# Antibody binding to a GIY-YIG nuclease family protein

The target is a GIY-YIG nuclease family protein from a Patescibacteria bacterium, possibly a single domain of it. Its site combines a lysine-rich helix with largely hydrophobic strands and neighboring loops.

Target sequence: MYFVYLLKLVNRKIYTGSTPDIKHRIKEHKLGKCKATKDFRPVKLIWCCIFPKRLQARRFENYLKTGSGQAFRNKRLICN

Starting antibody Fv: VH: QVQLQESGAEVMKPGASVKISCKATGYTFTNYTMEWVKQRPGHGLEWIGEIYLSKGSTYYNEKFKGKATFTADTSSNTAYMQLSSLTSEDSAVYYCARSRRGTFYWGQGTTLTVSS VL: DIELTQSPATLSVTPGDSVSLSCRASQSGIGMQHWYQQKSHESPRLLIKYATFRTSGIPSRFSGSGSGTDFTLSINSVETEDFGMYFCQQLLDLSDTFGGGTKLEIK

The predicted pose of the binder on its target:
């Protein structure tokens, strides 16, 4: 199992990542062990999905980081 | 074959300390996290904390800070939990569990009885 | 801290019945929730991981559903081997949280 996830940062921006171990990875973010997010804590896991293959997760993560992927994410994945 | 063998049942007096062992076989000990869980009748399962065996770092449930201390001996593939200042509230079954990718593989449990 | 409330505390059924066990979280989670079975004098056994994914070797009569704060374990056509305790677990925060359990017993 491979996870693609979104974190809401304290500056209201969305961080996109992927991991084979969501529990451990989220703890690392929250404990300040991730350079990309350590200065924007507290962070909140706001969305995730699961892929059977690593390549599928990596492709979707990369898509969500594009301009069109961010628009899709904001309209479809994190609408409250 | 993965196995977690915990130490045998313990009967202790209030105020004492006890050290419960969890010997791991069948996998690379330092590649996983060891979790500790308390079970009392009527209270369900309570997560005590974990030790990341690759780095030796520990994280405790706030409720158990000062009560539980985790150590490990990588030469014997054994994790330990020490419980201090025992009271009757500490009477329970204690599990170790190997954790990888958020899933637990459980030991058989160690029964601790604290009585005066 | 996340609190998990399981209901009902006890569920008395006849083999062949279909049942649903509830786990409710005090805060919204994102599917990072597991279900365990524990029979008398045994350690817990993982049934369902991440709310919906059946563990290898678990019969298809077991299924998990839910998101947010409400999670359900369903057992279609209960068998005599299914009686015992069922616990939910939430992995959303820095610490793990378990529910109080539901006892599935023969009527």
């Amino acid at each position: 199992m491979y996870f693609v996830y979104l974190l809401k940062l304290v500056n209201r921006k969305i961080y996109t990542g992927s991991t084979p171990d969501i529990k451990h990875r989220i703890k690392e973010h929250k404990l300040g062990k991730c350079k990309a997010t350590k200065d924007f804590r507290p962070v909140k896991l706001i969305w995730c999905c699961i892929f059977p293959k690593r390549l599928q997760a990596r492709r979707f993560e990369n898509y969500l980081k594009t301009g069109s992927g961010q628009a899709f994410r904001n309209k479809r994945l994190i609408c409250n | 074959q993965v196995q977690l063998q915990e130490s045998g049942a313990e009967v202790m007096k209030p105020g004492a300390s006890v050290k419960i062992s969890c010997k791991a076989t069948g996998y690379t000990f330092t590649n996983y996290t060891m979790e500790w869980v308390k079970q009392r009748p009527g209270h369900g399962l309570e997560w005590i904390g974990e030790i990341y065996l690759s780095k030796g770092s520990t994280y405790y449930n706030e409720k158990f800070k000062g009560k539980a201390t985790f150590t490990a001996d990588t030469s014997s593939n054994t994790a330990y939990m020490q419980l201090s200042s025992l009271t009757s509230e500490d009477s329970a079954v204690y599990y170790c569990a190997r954790s990888r990718r958020g899933t637990f593989y459980w030991g058989q449990g160690t029964t601790l009885t604290v009585s005066s | 801290d996340i609190e998990l409330t399981q209901s009902p505390a006890t569920l008395s059924v006849t083999p062949g019945d279909s049942v649903s066990l509830s786990c409710r979280a005090s805060q919204s989670g994102i599917g990072m929730q597991h279900w365990y079975q524990q029979k008398s004098h045994e350690s817990p056994r993982l049934l369902i991981k991440y709310a919906t994914f059946r563990t290898s070797g678990i019969p298809s009569r077991f299924s998990g559903s839910g998101s947010g704060t409400d999670f359900t374990l369903s057992i279609n056509s209960v068998e005599t081997e299914d009686f015992g305790m069922y616990f939910c677990q939430q992995l959303l925060d820095l610490s793990d949280t378990f529910g109080g359990g539901t006892k599935l017993e023969i009527k």

All structures and binding outcomes here are computational estimates, and none has been measured. Numbering runs sequentially along each chain rather than by an antibody scheme. Each mutant is built on and compared with the best design so far, called the template.

## The light-chain loops

Scoring light-chain isoleucine 30 to tyrosine with glycine 31 to leucine suggests better binding. Tyr30 gives up target Leu45, keeps Ile46 and Trp47, and hydrogen-bonds to the Ile46 backbone. Light-chain Leu31 reaches target Cys48 and Ile50, where glycine has no steady contact. Covering more hydrophobic strand surface may help, though neither change is tested alone. Both enter the template.

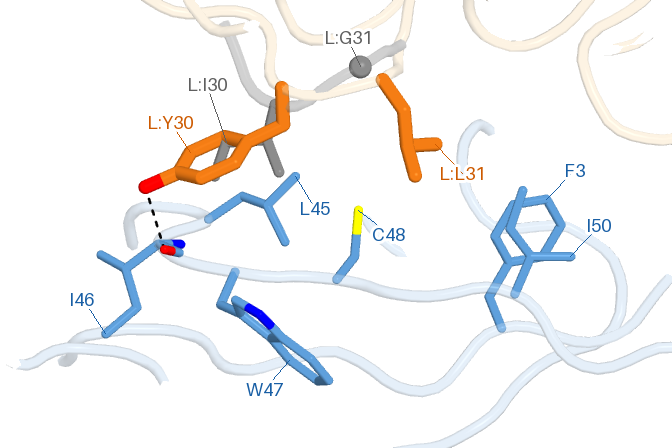
Light-chain isoleucine 30 to tyrosine and glycine 31 to leucine near target Ile46, Trp47, Cys48 and Ile50, with old side chains gray, new ones orange and target residues blue. Only one of the repeated predictions is pictured each time, with dashes for its possible hydrogen bonds; only those that persist from model to model count as bonds in the text.

Judged against the template, light-chain tyrosine 50 to isoleucine diminishes predicted binding. The ring spans target Met1, Phe3, Ile22 and Ile50, whereas isoleucine reaches only Ile50, which light-chain Phe53 now leaves. This patch seems to need breadth as well as hydrophobicity, and tyrosine stays.

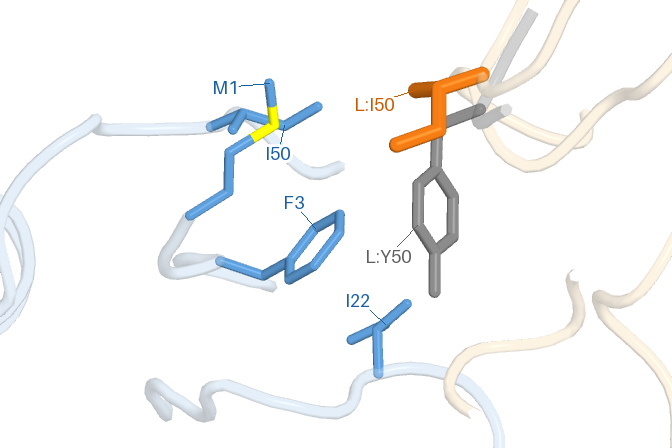
Light-chain tyrosine 50 to isoleucine near target Met1, Phe3, Ile22 and Ile50.

If we introduce light-chain leucine 31 to phenylalanine, tyrosine 50 to histidine and leucine 94 to glycine, we expect much looser binding. The mutant cannot be placed reliably, so its contacts are unknown. Glycine removes a side chain that lies against target Lys27, Lys30 and Leu31, one of several possible costs.

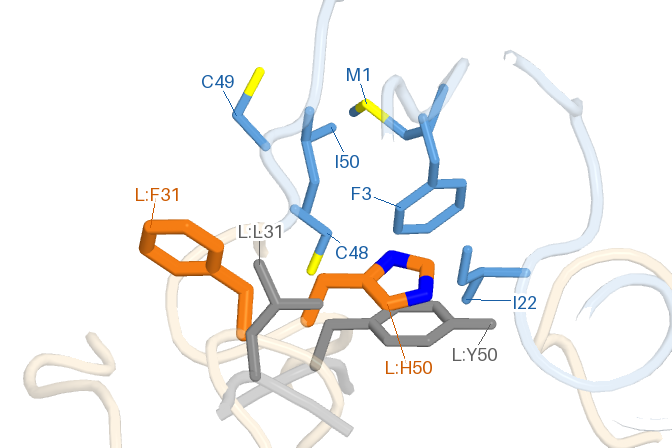
Light-chain tyrosine 50 to histidine and leucine 31 to phenylalanine near target Phe3, Cys48 and Ile50.

With light-chain leucine 92 to aspartate, the predicted grip is far looser. Leu92 rests on target Leu45 while its backbone hydrogen-bonds to Lys30. No dependable complex emerges with aspartate, perhaps because a charge is costly beside that hydrophobic side chain.

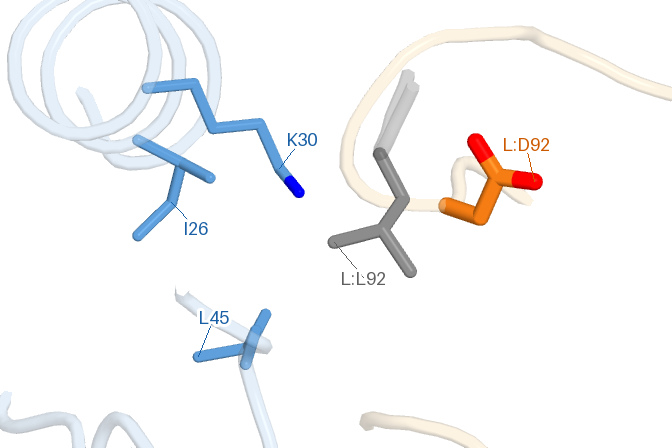
Light-chain leucine 92 to aspartate near target Ile26, Lys30 and Leu45.

## The target's charged residues and neighboring strands

Scoring heavy-chain leucine 53 to isoleucine and serine 57 to glutamate, with light-chain tyrosine 30 to valine, suggests better binding. Heavy-chain position 53 has no lasting contact either way. Glu57 forms a salt bridge with target Lys33, which serine only grazes. Val30 trades tyrosine's hydrogen bond for packing along target Leu45 through Cys48. Charge pairing and wider packing plausibly outweigh the polar contacts that the light chain loses at target Lys27 and Lys30. All three changes join the template.

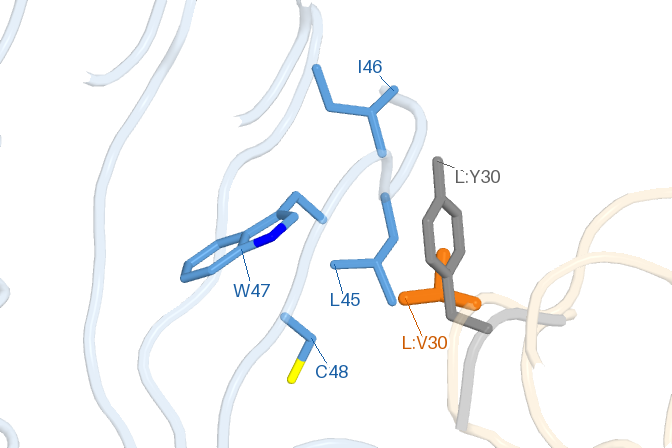
Light-chain tyrosine 30 to valine near target Leu45 through Cys48.

Against this template, heavy-chain arginine 101 to valine, with light-chain leucine 92 to serine and aspartate 96 to glutamine, sharply diminishes predicted binding. Arg101 only brushes target Asp21, but Leu92 covers target Leu45 and Asp96 pairs with target Lys23. Losing those light-chain contacts may matter, although the mutant's placement is uncertain.

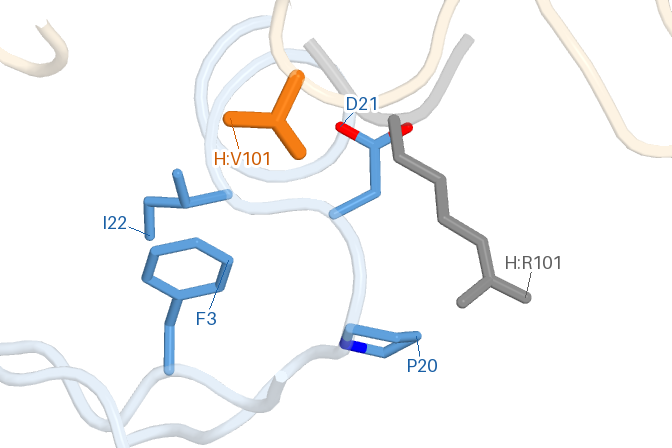
Heavy-chain arginine 101 to valine near target Pro20 and Asp21.

If we change light-chain tyrosine 50 to threonine and phenylalanine 53 to serine, we expect much looser binding. The new contacts are unresolved, but small polar side chains probably cannot replace two rings over target Met1 and Ile50.

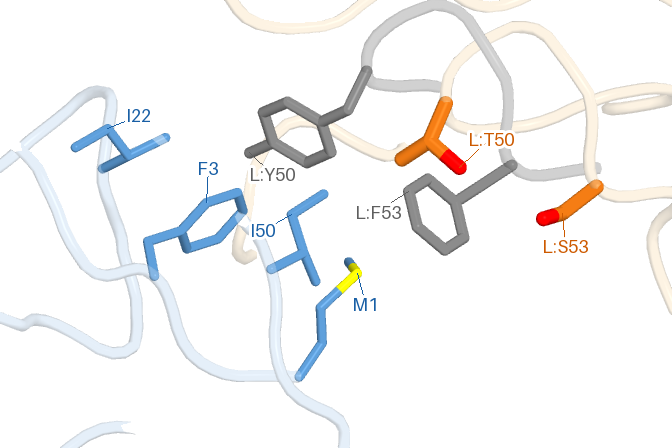
Light-chain tyrosine 50 to threonine and phenylalanine 53 to serine near target Met1, Phe3 and Ile50.

The mutant with light-chain valine 30 to isoleucine and aspartate 96 to serine has a far looser computed grip and no trustworthy structure. Isoleucine fits the strand in the starting design, so suspicion falls on removing the salt bridge to target Lys23, though that change is not isolated.

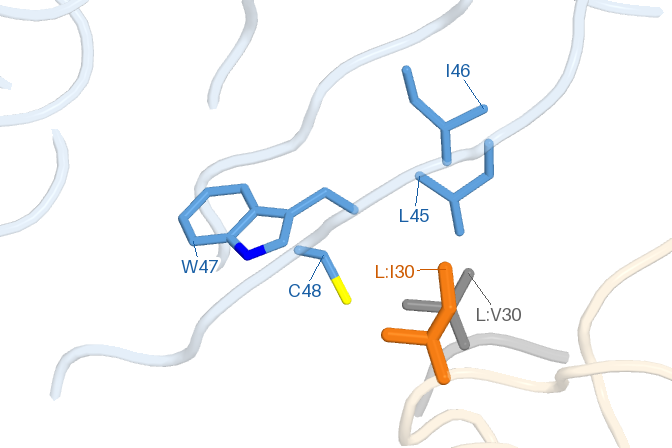
Light-chain valine 30 to isoleucine near target Leu45 through Cys48.

Scoring light-chain valine 30, leucine 91 and leucine 94 all changed to tyrosine suggests much poorer binding, with no clear docking position. An earlier template accommodates Tyr30. The leucines lie against target Lys23, Lys27 and Leu31, so larger rings there may crowd the helix.

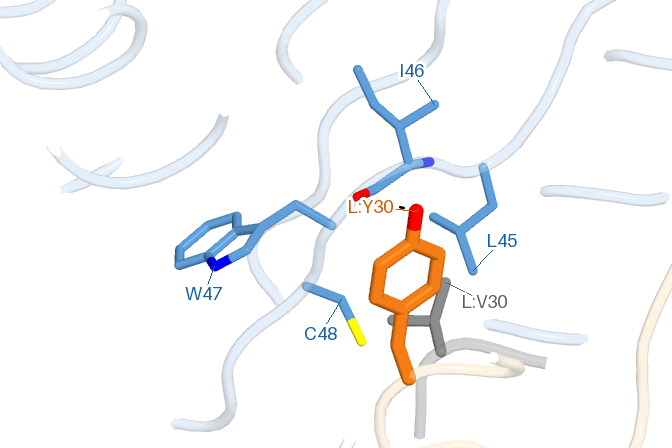
Light-chain valine 30 to tyrosine near target Leu45 through Cys48.

## The surface shared by both chains

Judged against the template, heavy-chain glycine 102 to glutamate and phenylalanine 104 to tyrosine, with light-chain tyrosine 50 to glutamate, greatly diminish predicted binding. The original heavy-chain residues only skim the target. Without a reliable complex, we can only infer that Glu50 suits the hydrophobic patch poorly, or that target Asp21 repels Glu102.

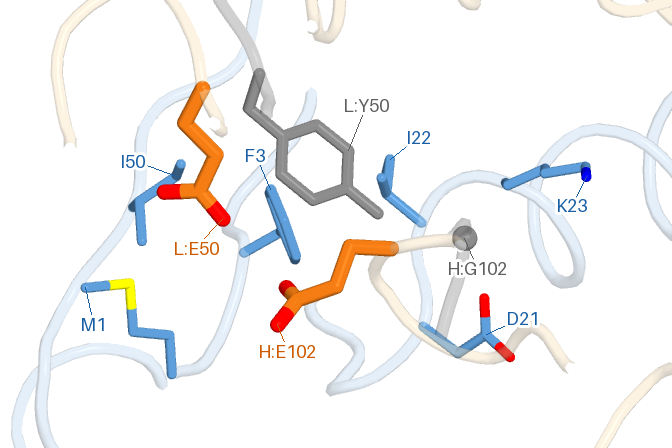
Light-chain tyrosine 50 and heavy-chain glycine 102, each changed to glutamate, near target Phe3, Asp21 and Lys23.

If we introduce heavy-chain tyrosine 59 to aspartate, with light-chain phenylalanine 53 to tyrosine and leucine 91 to proline, we expect far looser binding. No convincing arrangement emerges. Aspartate may forfeit the packing on target Leu31, and proline may distort the loop facing target Lys23.

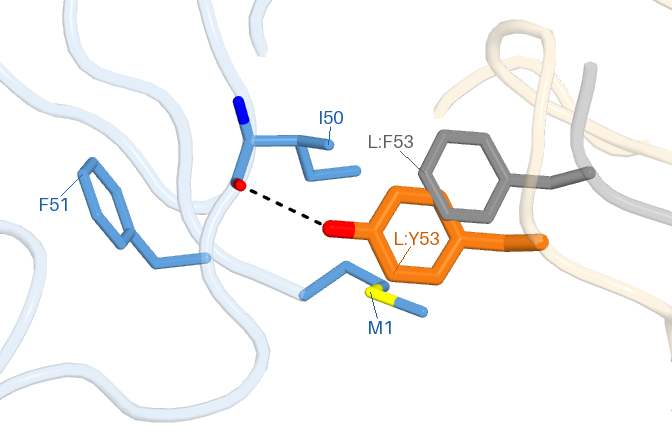
Light-chain phenylalanine 53 to tyrosine near target Met1, Ile50 and Phe51.

With light-chain leucine 31 to alanine, leucine 92 to methionine and aspartate 93 to lysine, the modelled grip is much looser and the geometry uncertain. Alanine probably falls short of target Cys48 and Ile50, while lysine replaces the salt-bridge partner of target Lys30 with a like charge.

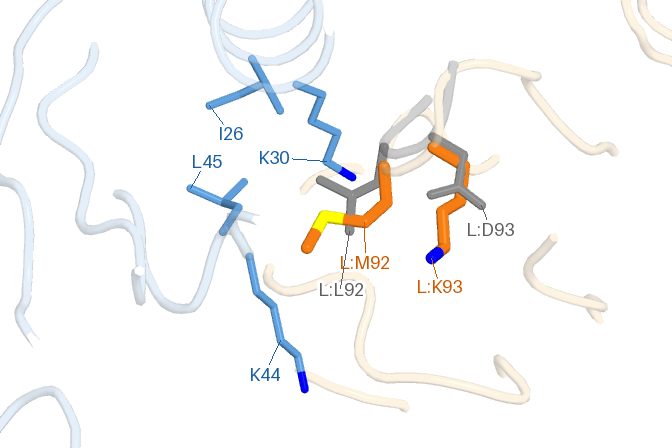
Light-chain leucine 92 to methionine and aspartate 93 to lysine near target Lys30, Lys44 and Leu45.

Scoring heavy-chain tyrosine 59 to phenylalanine and arginine 101 to tryptophan, with light-chain phenylalanine 53 to threonine, suggests much poorer binding. The new contacts cannot be assigned. Added bulk beside target Asp21 and a missing ring over target Met1 and Ile50 are both plausible causes.

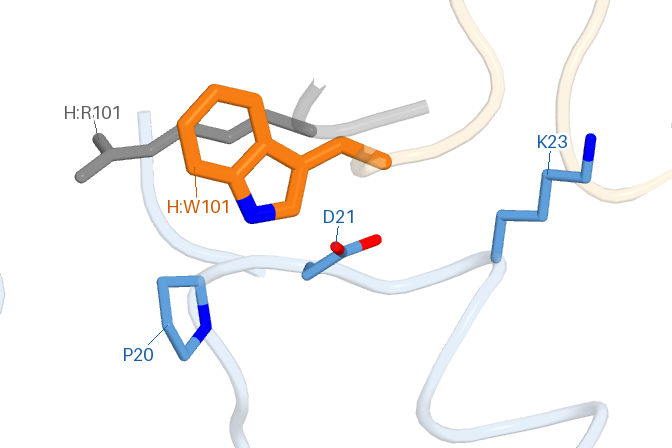
Heavy-chain arginine 101 to tryptophan, overlaid on the template's pose, near target Pro20, Asp21 and Lys23.

Compared with the template, light-chain tyrosine 50 to asparagine, leucine 92 to phenylalanine and leucine 94 to proline greatly diminish predicted binding. Packing may suffer on the target's strands and helix at once, but there is no credible structure to check.

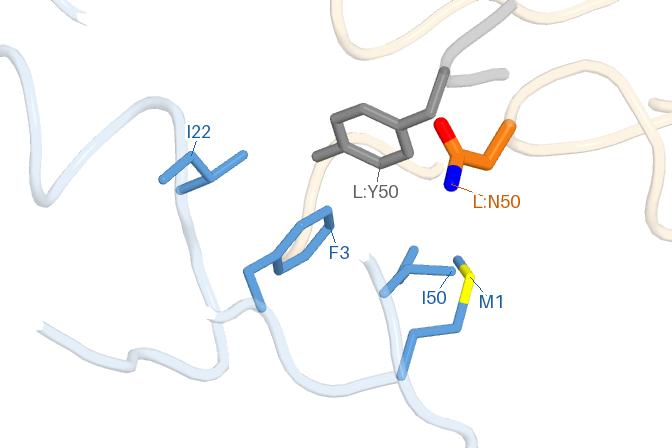
Light-chain tyrosine 50 to asparagine near target Met1, Phe3, Ile22 and Ile50.

## The CDR1 loops

If we change light-chain methionine 32 to leucine, we expect much looser binding. Methionine touches target Ile22 and Lys23; leucine keeps only Ile22, and light-chain Tyr50 loses target Met1. A flexible, unbranched side chain may fit better here, though these modest losses hardly explain so large a drop.

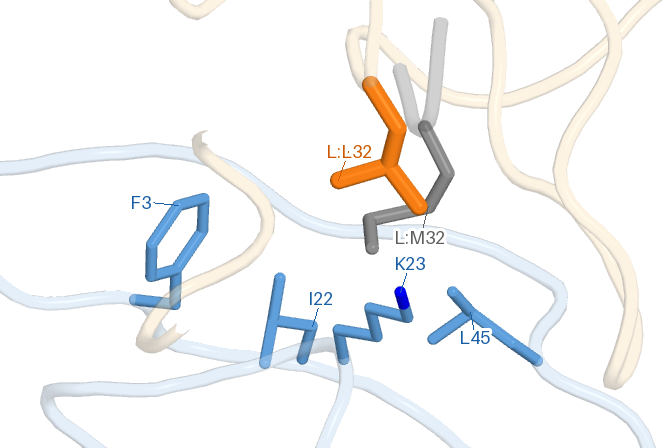
Light-chain methionine 32 to leucine near target Ile22 and Lys23.

With heavy-chain glutamate 35 to glutamine, the predicted grip is about the same, and the template keeps glutamate. The salt bridge to target Lys23 fades to a marginal contact. It appears dispensable, perhaps because light-chain Asp96 still pairs with that lysine.

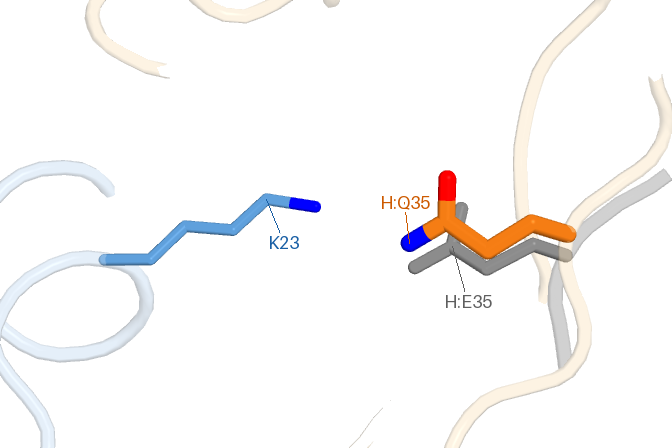
Heavy-chain glutamate 35 to glutamine near target Lys23.

Scoring light-chain glycine 29 to valine suggests far better binding, and the template takes this change. Neither residue touches the target steadily, so direct contact cannot explain the gain. Elsewhere, heavy-chain Tyr52 gains a hydrogen bond to target His24. Target Lys30 regains its hydrogen bond with the light-chain Leu92 backbone and loses its salt bridge with light-chain Asp93. Valine allows less backbone freedom than glycine and may steady the loop in a useful shape.

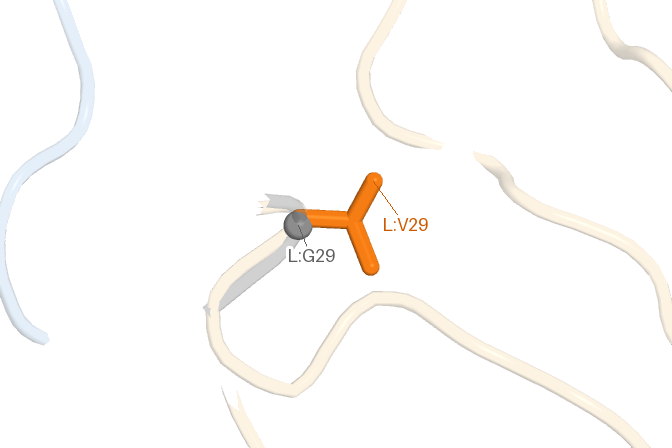
Light-chain glycine 29 to valine, with no target residue close enough to draw.

Judged against this template, heavy-chain glutamate 50 to tryptophan, with light-chain leucine 31 to tryptophan and leucine 91 to glutamate, greatly diminishes predicted binding. The changes remove a salt bridge to target Lys27, add bulk by Cys48 and Ile50, and replace a hydrophobic partner of Lys23. With the complex unresolved, any could be responsible.

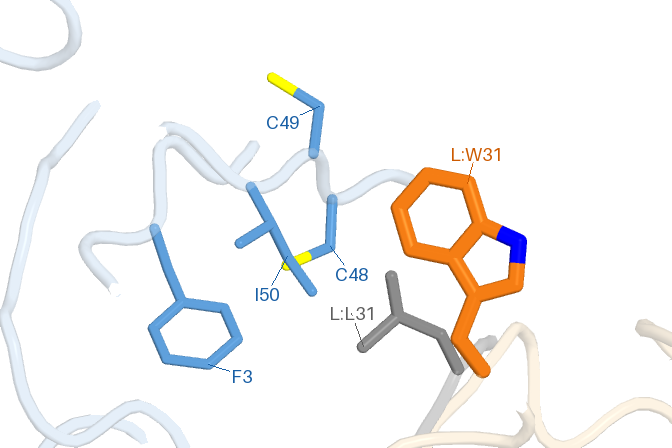
Light-chain leucine 31 to tryptophan near target Phe3, Cys48 and Ile50.

## The whole interface

The best design carries heavy-chain Ile53 and Glu57 with light-chain Val29, Val30 and Leu31. It has a confidently modelled interface and is predicted to bind far better than the start.

Final sequence: VH: QVQLQESGAEVMKPGASVKISCKATGYTFTNYTMEWVKQRPGHGLEWIGEIYISKGETYYNEKFKGKATFTADTSSNTAYMQLSSLTSEDSAVYYCARSRRGTFYWGQGTTLTVSS VL: DIELTQSPATLSVTPGDSVSLSCRASQSVVLMQHWYQQKSHESPRLLIKYATFRTSGIPSRFSGSGSGTDFTLSINSVETEDFGMYFCQQLLDLSDTFGGGTKLEIK

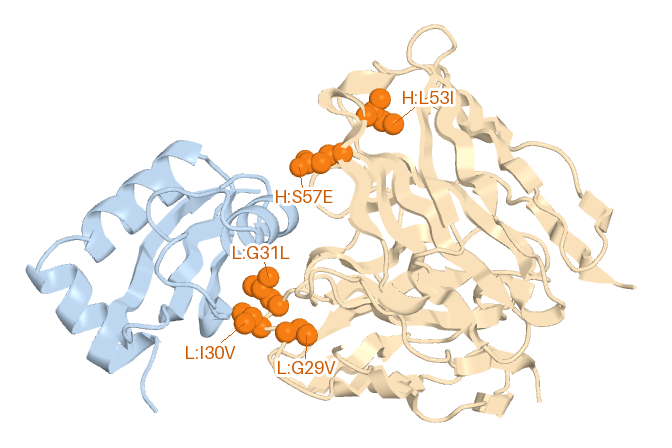
The final complex, with the target pale blue, the binder pale orange and side chains that differ from the start as orange spheres.

The predictions favor a closely fitted, largely hydrophobic light-chain surface. Val30, Leu31 and Leu92 cover the target's strand from Leu45 to Ile50, and the aromatic Tyr50 and Phe53 cover the patch around target Met1. Light-chain Met32, Leu91 and Leu94 meet the helix, and valine is preferred to glycine just outside the contact, at position 29.

They also favor acidic partners for the target's lysines: light-chain Asp96 for Lys23, heavy-chain Glu50 for Lys27 and heavy-chain Glu57 for Lys33, although each is tested only alongside other changes. The clearest things to avoid, from single light-chain changes, are losing the ring at 50, placing an acid at 92 and swapping methionine for leucine at 32.